Interviewer: The target is a C40 family peptidase from Paenibacillus, or possibly one domain of it, and the starting design is a 63-residue minibinder.

Target: MNTRALISYAKRYVGIQYRYDNPPIRFDCSSFVRHVFAKQGIRLPRTVLNQATVGMETQTDSLRVADLLFFYVKDKHPTDDIPGHVGIYAGKRQMIHCIPTSNIFLTSIDKPHWRRTFLFARTIYDDS

Starting design: MPRRRYSDETRARAWARVFLRENGIDSPEAERRAVAAVLRGLRSGDPRRARERFYRALRRLIQ

Predicted complex (target, then binder):
């Protein structure tokens, strides 16, 4: 997997210009992740919960570019340990993620909301 | 909100049911197996290995 190409591609979706120019494309957080990885020939599942089971867990002090970051979302699931949101680690303590609907941001994972809701990260491997 | 608000049994049932529903599985036996796998993982002494074990078990149920 070429992680620099993956992140470069994902960054093309960041900002108001993408939303304005491409209104028919409707991403949520996990469909955006799936789309970006598919560009690199890596097939991921559609949903946050299924994406959370792929690859191998890693820690926030060992994050690699293109790791998936998983977060709790208040009131989305019956308990607070079931992932409800996913983003792509972009290096420098930042992630690229989609907030419904089709709002793609480059966000610091050290902001209080994201620190408080973080559950775990997953490193994705491109071979079986 | 504290991550210890729920018992291990409650967490295991919640995780298993959400996972099975998202994969189109409506089977009492699959639910019992999924709950048991998650609960065994949650009760292990190593949280990182716990998640890996029950994720692997859950994926096998949907194959």

What is the site like?

Designer: The binder's first helix lies against target L49 and a loop running from P78 to P83, which includes the acidic D80 and D81. Its third helix meets target T53, E57, F120 and R122. All structures and effects on binding here are computed predictions, not measurements. Each step changes the parent, meaning the best design so far.

Interviewer: Briefly, what does R3Q/R51E do to binding?

Designer: It greatly impairs predicted binding. In the parent, binder R3 only grazes target D80, while R51, on the third helix, forms a salt bridge with target E57. Glutamate there would plausibly repel E57, but the variant has no reliable placement, and neither change is tested alone.

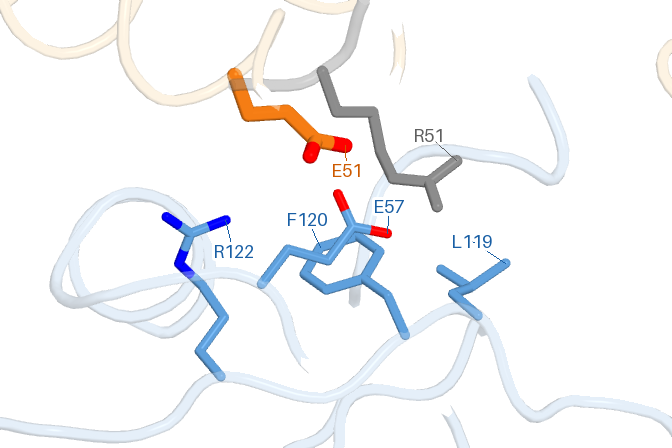
R51E beside target E57, F120 and R122, with the old side chain gray, the new one orange and target residues blue. These views use one predicted model apiece and draw its polar contacts as dashes; a bond that most other predictions lack is treated as absent in the text.

Interviewer: In which direction does Y6N/Y55H push binding?

Designer: Sharply downward, by prediction. Binder position 6, in the opening loop, loses its contact with target T79. On the third helix, H55 still meets target T53 and F120 and adds hydrogen bonds to R122 and the A52 backbone. Those bonds apparently cannot make up for replacing both tyrosines.

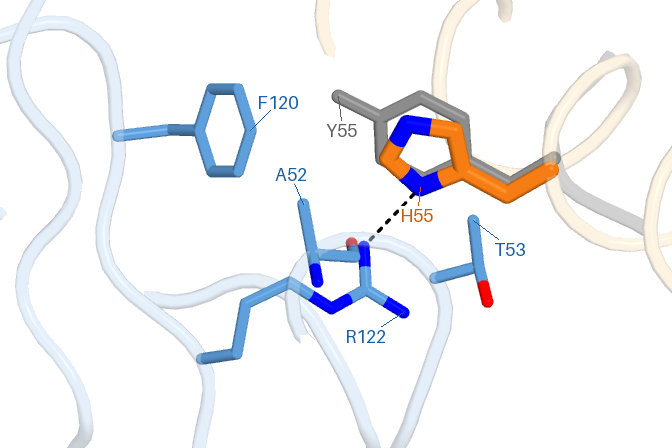
Y55H with target A52, T53, F120 and R122.

Interviewer: Does T10S/A14N bind more tightly than the parent?

Designer: No, it is predicted to bind far less tightly. In the parent's first helix, T10 brushes target T79, and A14 nestles against target P78 and T79. A larger, polar asparagine may fit poorly there, though the variant's placement is too uncertain to tell.

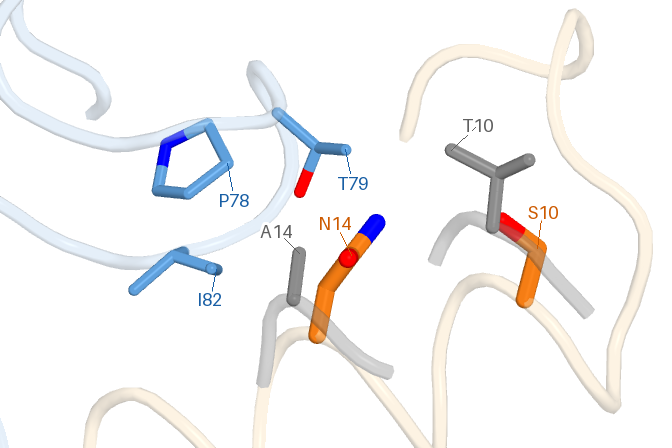
T10S/A14N near target P78, T79 and I82.

Interviewer: Would W15L/Y55E be worth keeping?

Designer: No, modelled binding declines steeply. On the first helix, L15 keeps target L49 and I82 but loses the tryptophan's contacts with D81 and P83. Binder E55 gives up target F120 and pairs with R122, while binder E52 loses its own bridge to that arginine. One salt bridge seems merely to replace another.

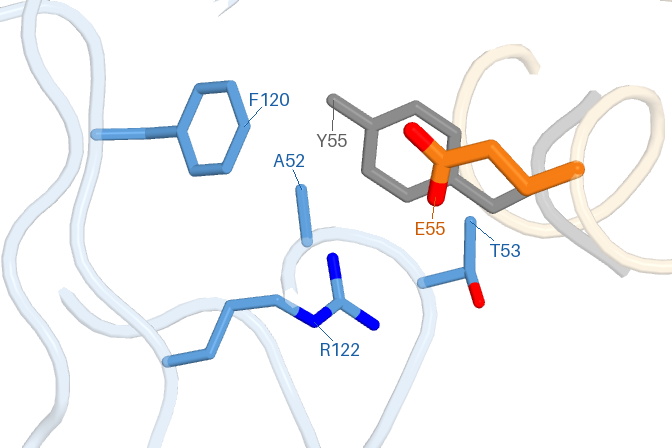
Y55E with target T53, F120 and R122.

Interviewer: Consider R11M/E52Y. Does it raise, lower or preserve binding?

Designer: It lowers predicted binding greatly, and no dependable pose emerges. In the parent, R11 on the first helix pairs with target D80 and D81, and E52 on the third with target R122. Neutral replacements cannot form those salt bridges, a likely cost.

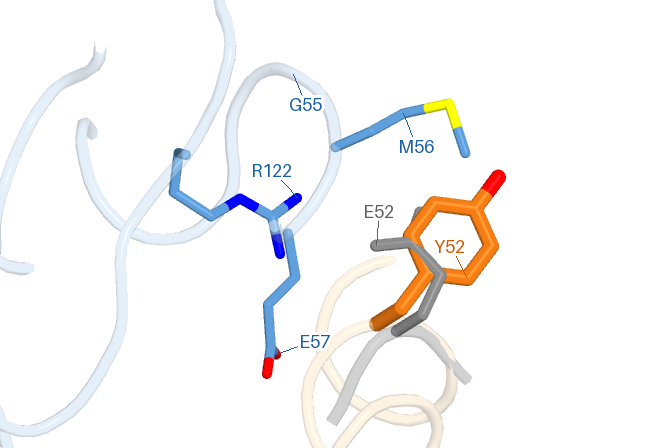
E52Y laid onto the parent's pose, near target M56, E57 and R122.

Interviewer: Does T10I/E52R retain, exceed or fall short of the parent's binding?

Designer: It falls short in the prediction. Binder position 10 still only skims target T79. R52 loses the bridge to target R122 and scarcely reaches M56, which suggests that an acid suits this spot better.

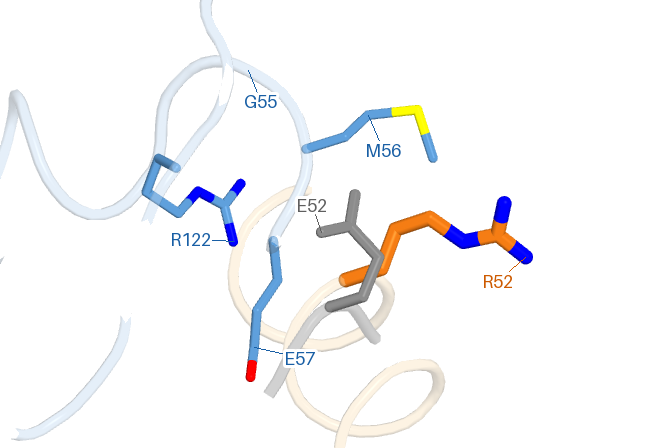
E52R near target M56, E57 and R122.

Interviewer: In short, how does R3F/R11F affect binding?

Designer: It impairs computed binding. Binder F3 finds no lasting contact, and F11 trades salt bridges for packing against target D81 and I82. The binder shifts, and its N23 loses a hydrogen bond to target N50. An aromatic ring seems a poor substitute for charge beside this acidic loop.

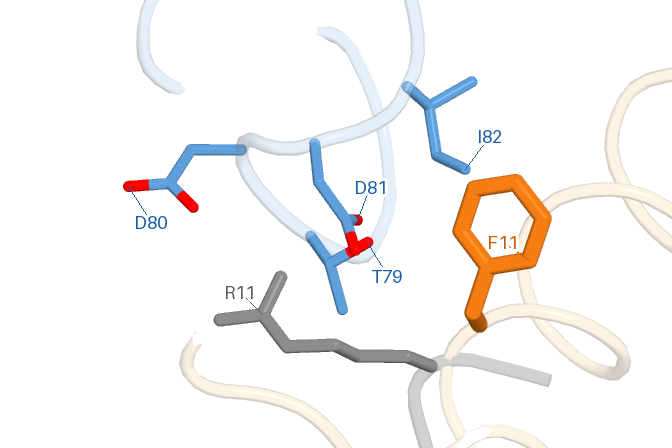
R11F with target D80, D81 and I82.

Interviewer: Which way does A14Y/Y55K move binding?

Designer: Far downward, the prediction says, with no trustworthy placement. Tyrosine may crowd target P78 and T79, while lysine would bring positive charge near target R122, where the parent packs a ring. Either could be responsible.

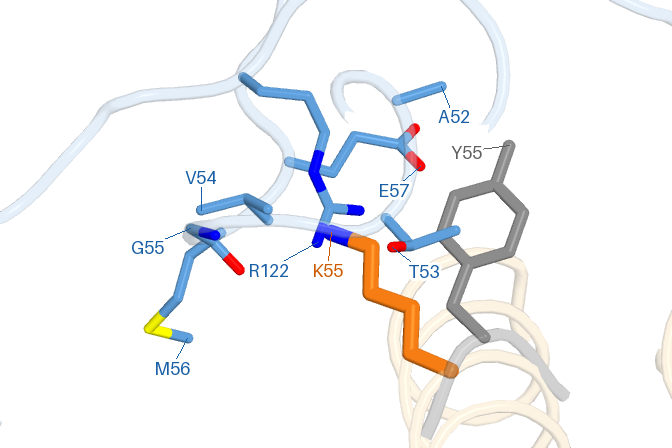
Y55K laid onto the parent's pose, near target T53, E57 and R122.

Interviewer: Is N23K/R59A a tighter binder than the parent?

Designer: No, it is expected to be much weaker. K23, on the first helix, keeps the hydrogen bond to target N50. On the third, A59 loses the arginine's packing and backbone hydrogen bond with target T53. That loss may outweigh any relief from removing a positive charge near target R122.

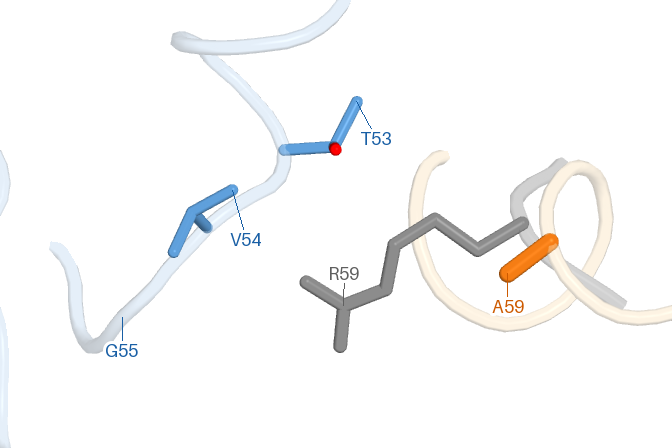
R59A beside target T53, V54 and G55.

Interviewer: If T10D/F19N were adopted, would it be worth keeping?

Designer: Yes, predicted binding improves, and this becomes the parent. Binder D10 remains at the fringe of target T79. N19, also on the first helix, loses most of the phenylalanine's contact with target L49, and binder R59 stops packing against target T53. These contacts don't explain the gain.

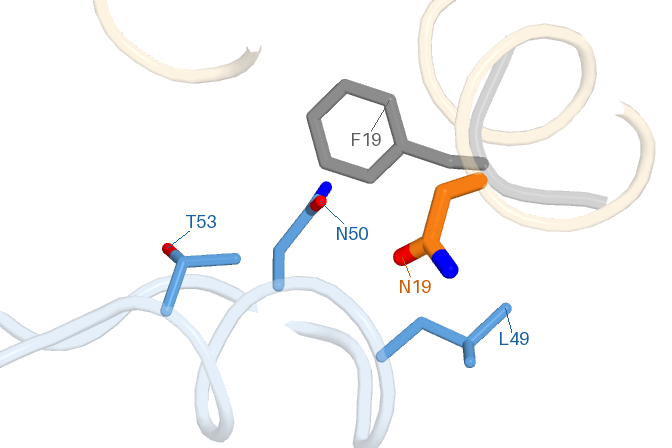
F19N with target L49, N50 and T53.

Interviewer: Take M1F/E52S. Is binding raised, lowered or preserved?

Designer: Greatly lowered, by prediction, leaving the pose unresolved. The parent's M1 hardly reaches target R116. Its E52 bridges to target R122 despite the nearby negative charge of target E57, and losing that bridge is again a plausible cause.

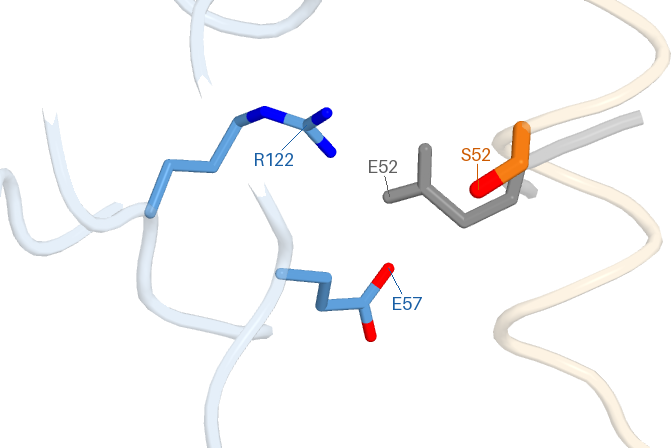
E52S with target E57 and R122.

Interviewer: Does V18A/V38Y match, exceed or fall short of the parent?

Designer: Its modelled binding falls far short. On the first helix, V18 rests against target L49, P78 and I82, whereas alanine only grazes L49 and H77. Y38, on the second helix, makes no stable target contact. The pose shifts, with binder W15 leaving target D81 for L49, A52 and F120.

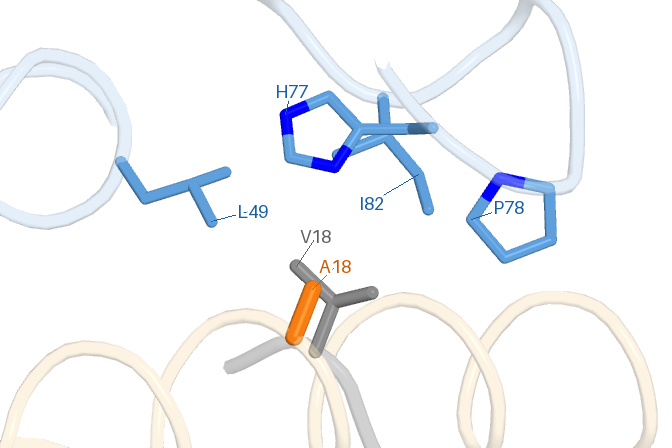
V18A among target L49, H77, P78 and I82.

Interviewer: Briefly, N19F/Y55L and binding?

Designer: It improves predicted binding and becomes the parent, carrying D10 along. The restored binder F19 lies against target L49 again, and L55 contacts target T53 and F120, where the tyrosine met A52, T53 and R122. Both put hydrophobic side chains against nonpolar surface, so either may contribute.

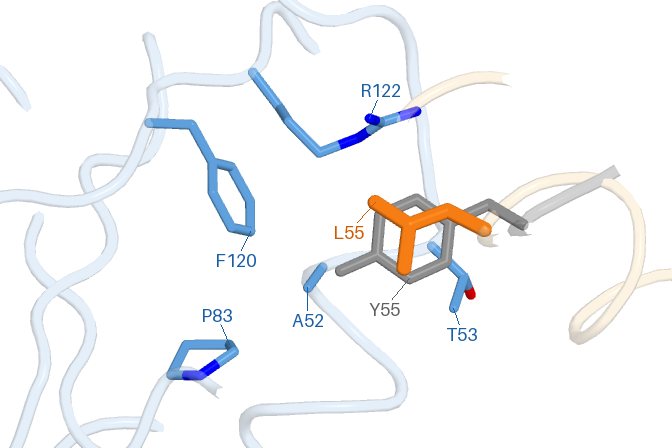
Y55L with target A52, T53, F120 and R122.

Interviewer: Where does V18A/L61A push binding?

Designer: Downward, as computed. Binder A18 keeps target I82 but loses L49 and H77. Position 61, on the third helix, has no persistent target contact before or after, so any effect there is presumably indirect.

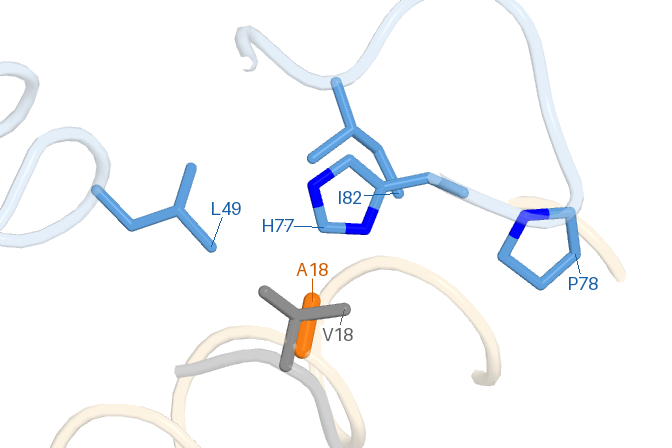
V18A beside target L49, H77 and I82.

Interviewer: Does W15L/S44R bind more tightly than the parent?

Designer: No, about as tightly in the prediction, so the parent stays. Binder L15 holds target L49 and I82 while losing D81 and P83, and position 44, on the second helix, remains out of steady contact. In this setting, a smaller hydrophobic residue at 15 appears sufficient.

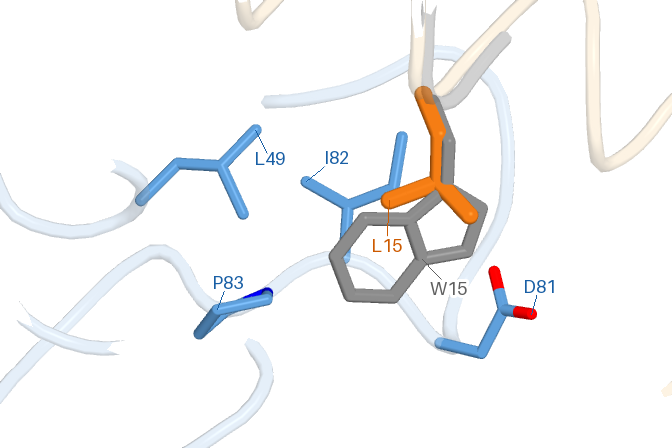
W15L with target L49, D81, I82 and P83.

Interviewer: Is M1I/P2N worth adopting?

Designer: Not especially; predicted binding barely changes, and it isn't carried forward. Binder I1 gains contacts with target Y72 and D80, while position 2 stays uninvolved. Packing by a chain end may be worth little because such ends tend to be mobile.

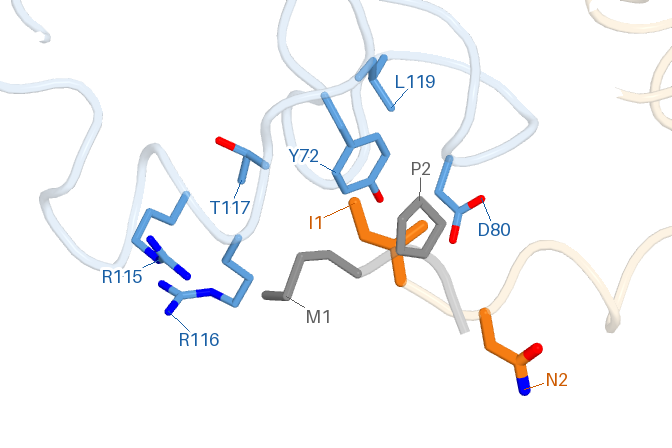
M1I/P2N near target Y72, D80 and R116.

Interviewer: Consider W15F/F19T. Does it raise, lower or preserve binding?

Designer: It lowers expected binding severely, with no credible pose. Both parent residues touch target L49, and W15 also reaches target D81, I82 and P83. Each position has tolerated a smaller residue before, so the trouble may be these particular replacements, or shrinking both together.

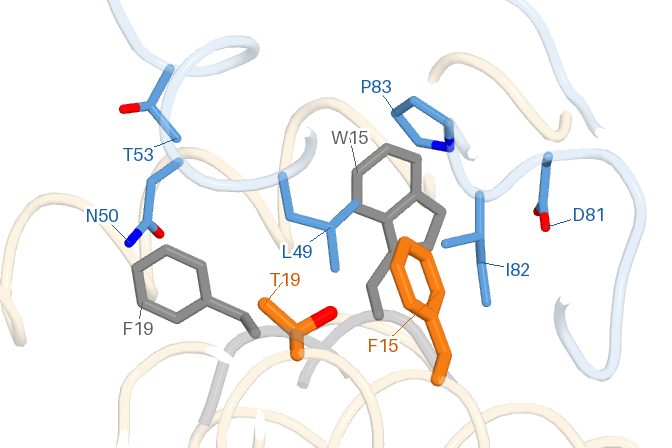
W15F/F19T with target L49, D81, I82 and P83.

Interviewer: Does Y6R/A14W retain, exceed or fall short of the parent's binding?

Designer: It is predicted to fall far short. Binder R6 loses target T79. W14 still meets target P78 and T79, but binder E22 loses a hydrogen bond to the backbone of target L49. Bulk at 14 may disturb how the helix sits, consistent with the asparagine and tyrosine variants.

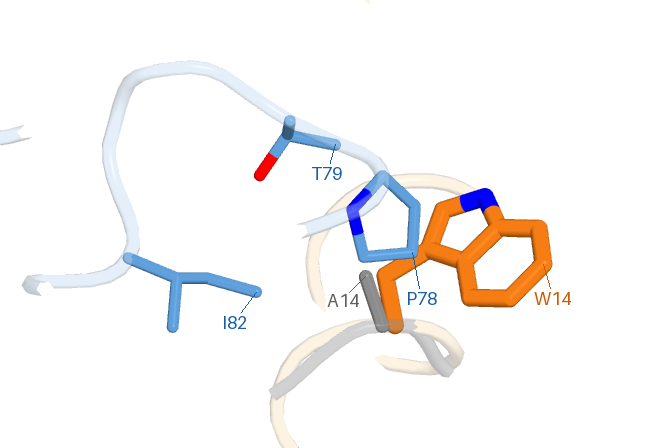
A14W beside target P78, T79 and I82.

Interviewer: In brief, what does V18A/V38Y do to binding on the current parent?

Designer: It improves predicted binding and is kept. Binder A18 again only brushes target L49 and H77, and Y38 has no steady target contact. However, binder W15 gains target F120, F19 gains target N50, and R11 gains target T79. In exchange, W15 loses target L49 and its hydrogen bond to D81, and binder A14 loses target T79.

The same pair fares far worse with binder N19 and Y55, so F19, L55 or both may let the interface repack favorably. Since V18A/L61A does worse on this same parent, alanine alone cannot be credited.

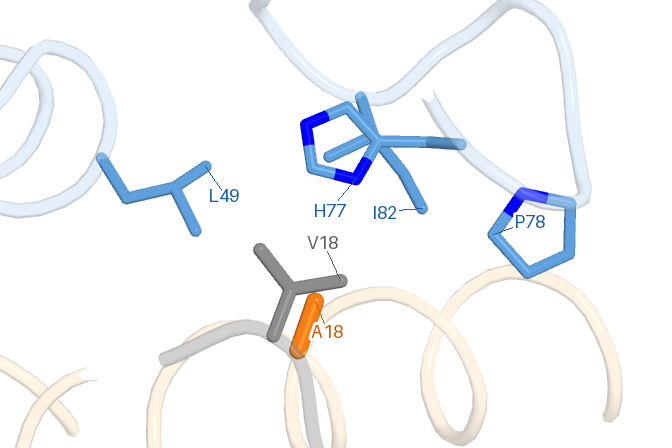
V18A with target L49, H77, P78 and I82.

Interviewer: Which design comes out best overall?

Designer: The one carrying T10D/V18A/V38Y/Y55L, with F19 restored. Its predicted binding is far better than the starting design's, and its interface is modelled with confidence.

Final design: MPRRRYSDEDRARAWARAFLRENGIDSPEAERRAVAAYLRGLRSGDPRRARERFLRALRRLIQ

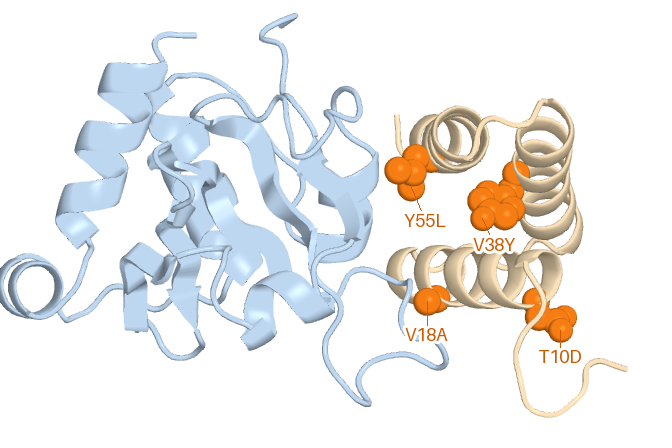
The final complex, with the target pale blue, the binder pale orange and side chains that differ from the start as orange spheres.

Interviewer: So what does this target want from a binder?

Designer: The predictions favor a hydrophobic center flanked by matched charges. In the center, binder W15 covers target I82, P83 and F120, binder F19 covers target L49, N50 and T53, and binder L55 meets target T53 and F120. Leucine can serve at 15 in at least one setting, while variants with histidine, glutamate or lysine at 55 all fare poorly.

Around that center, they favor positive side chains at binder 11 and 51, facing target D81 and E57, and an acid at 52, facing target R122. Binder E22 and N23 supply hydrogen bonds to target T47 and N50, while binder Y6 and R59 rest on target T79 and T53.

They argue against removing those salt bridges, enlarging binder A14, or shrinking 15 and 19 together. Alanine at 18 is favored only alongside Y38, F19 and L55. Because the changes come in pairs, each preference is an inference, and it may shift when neighboring residues change.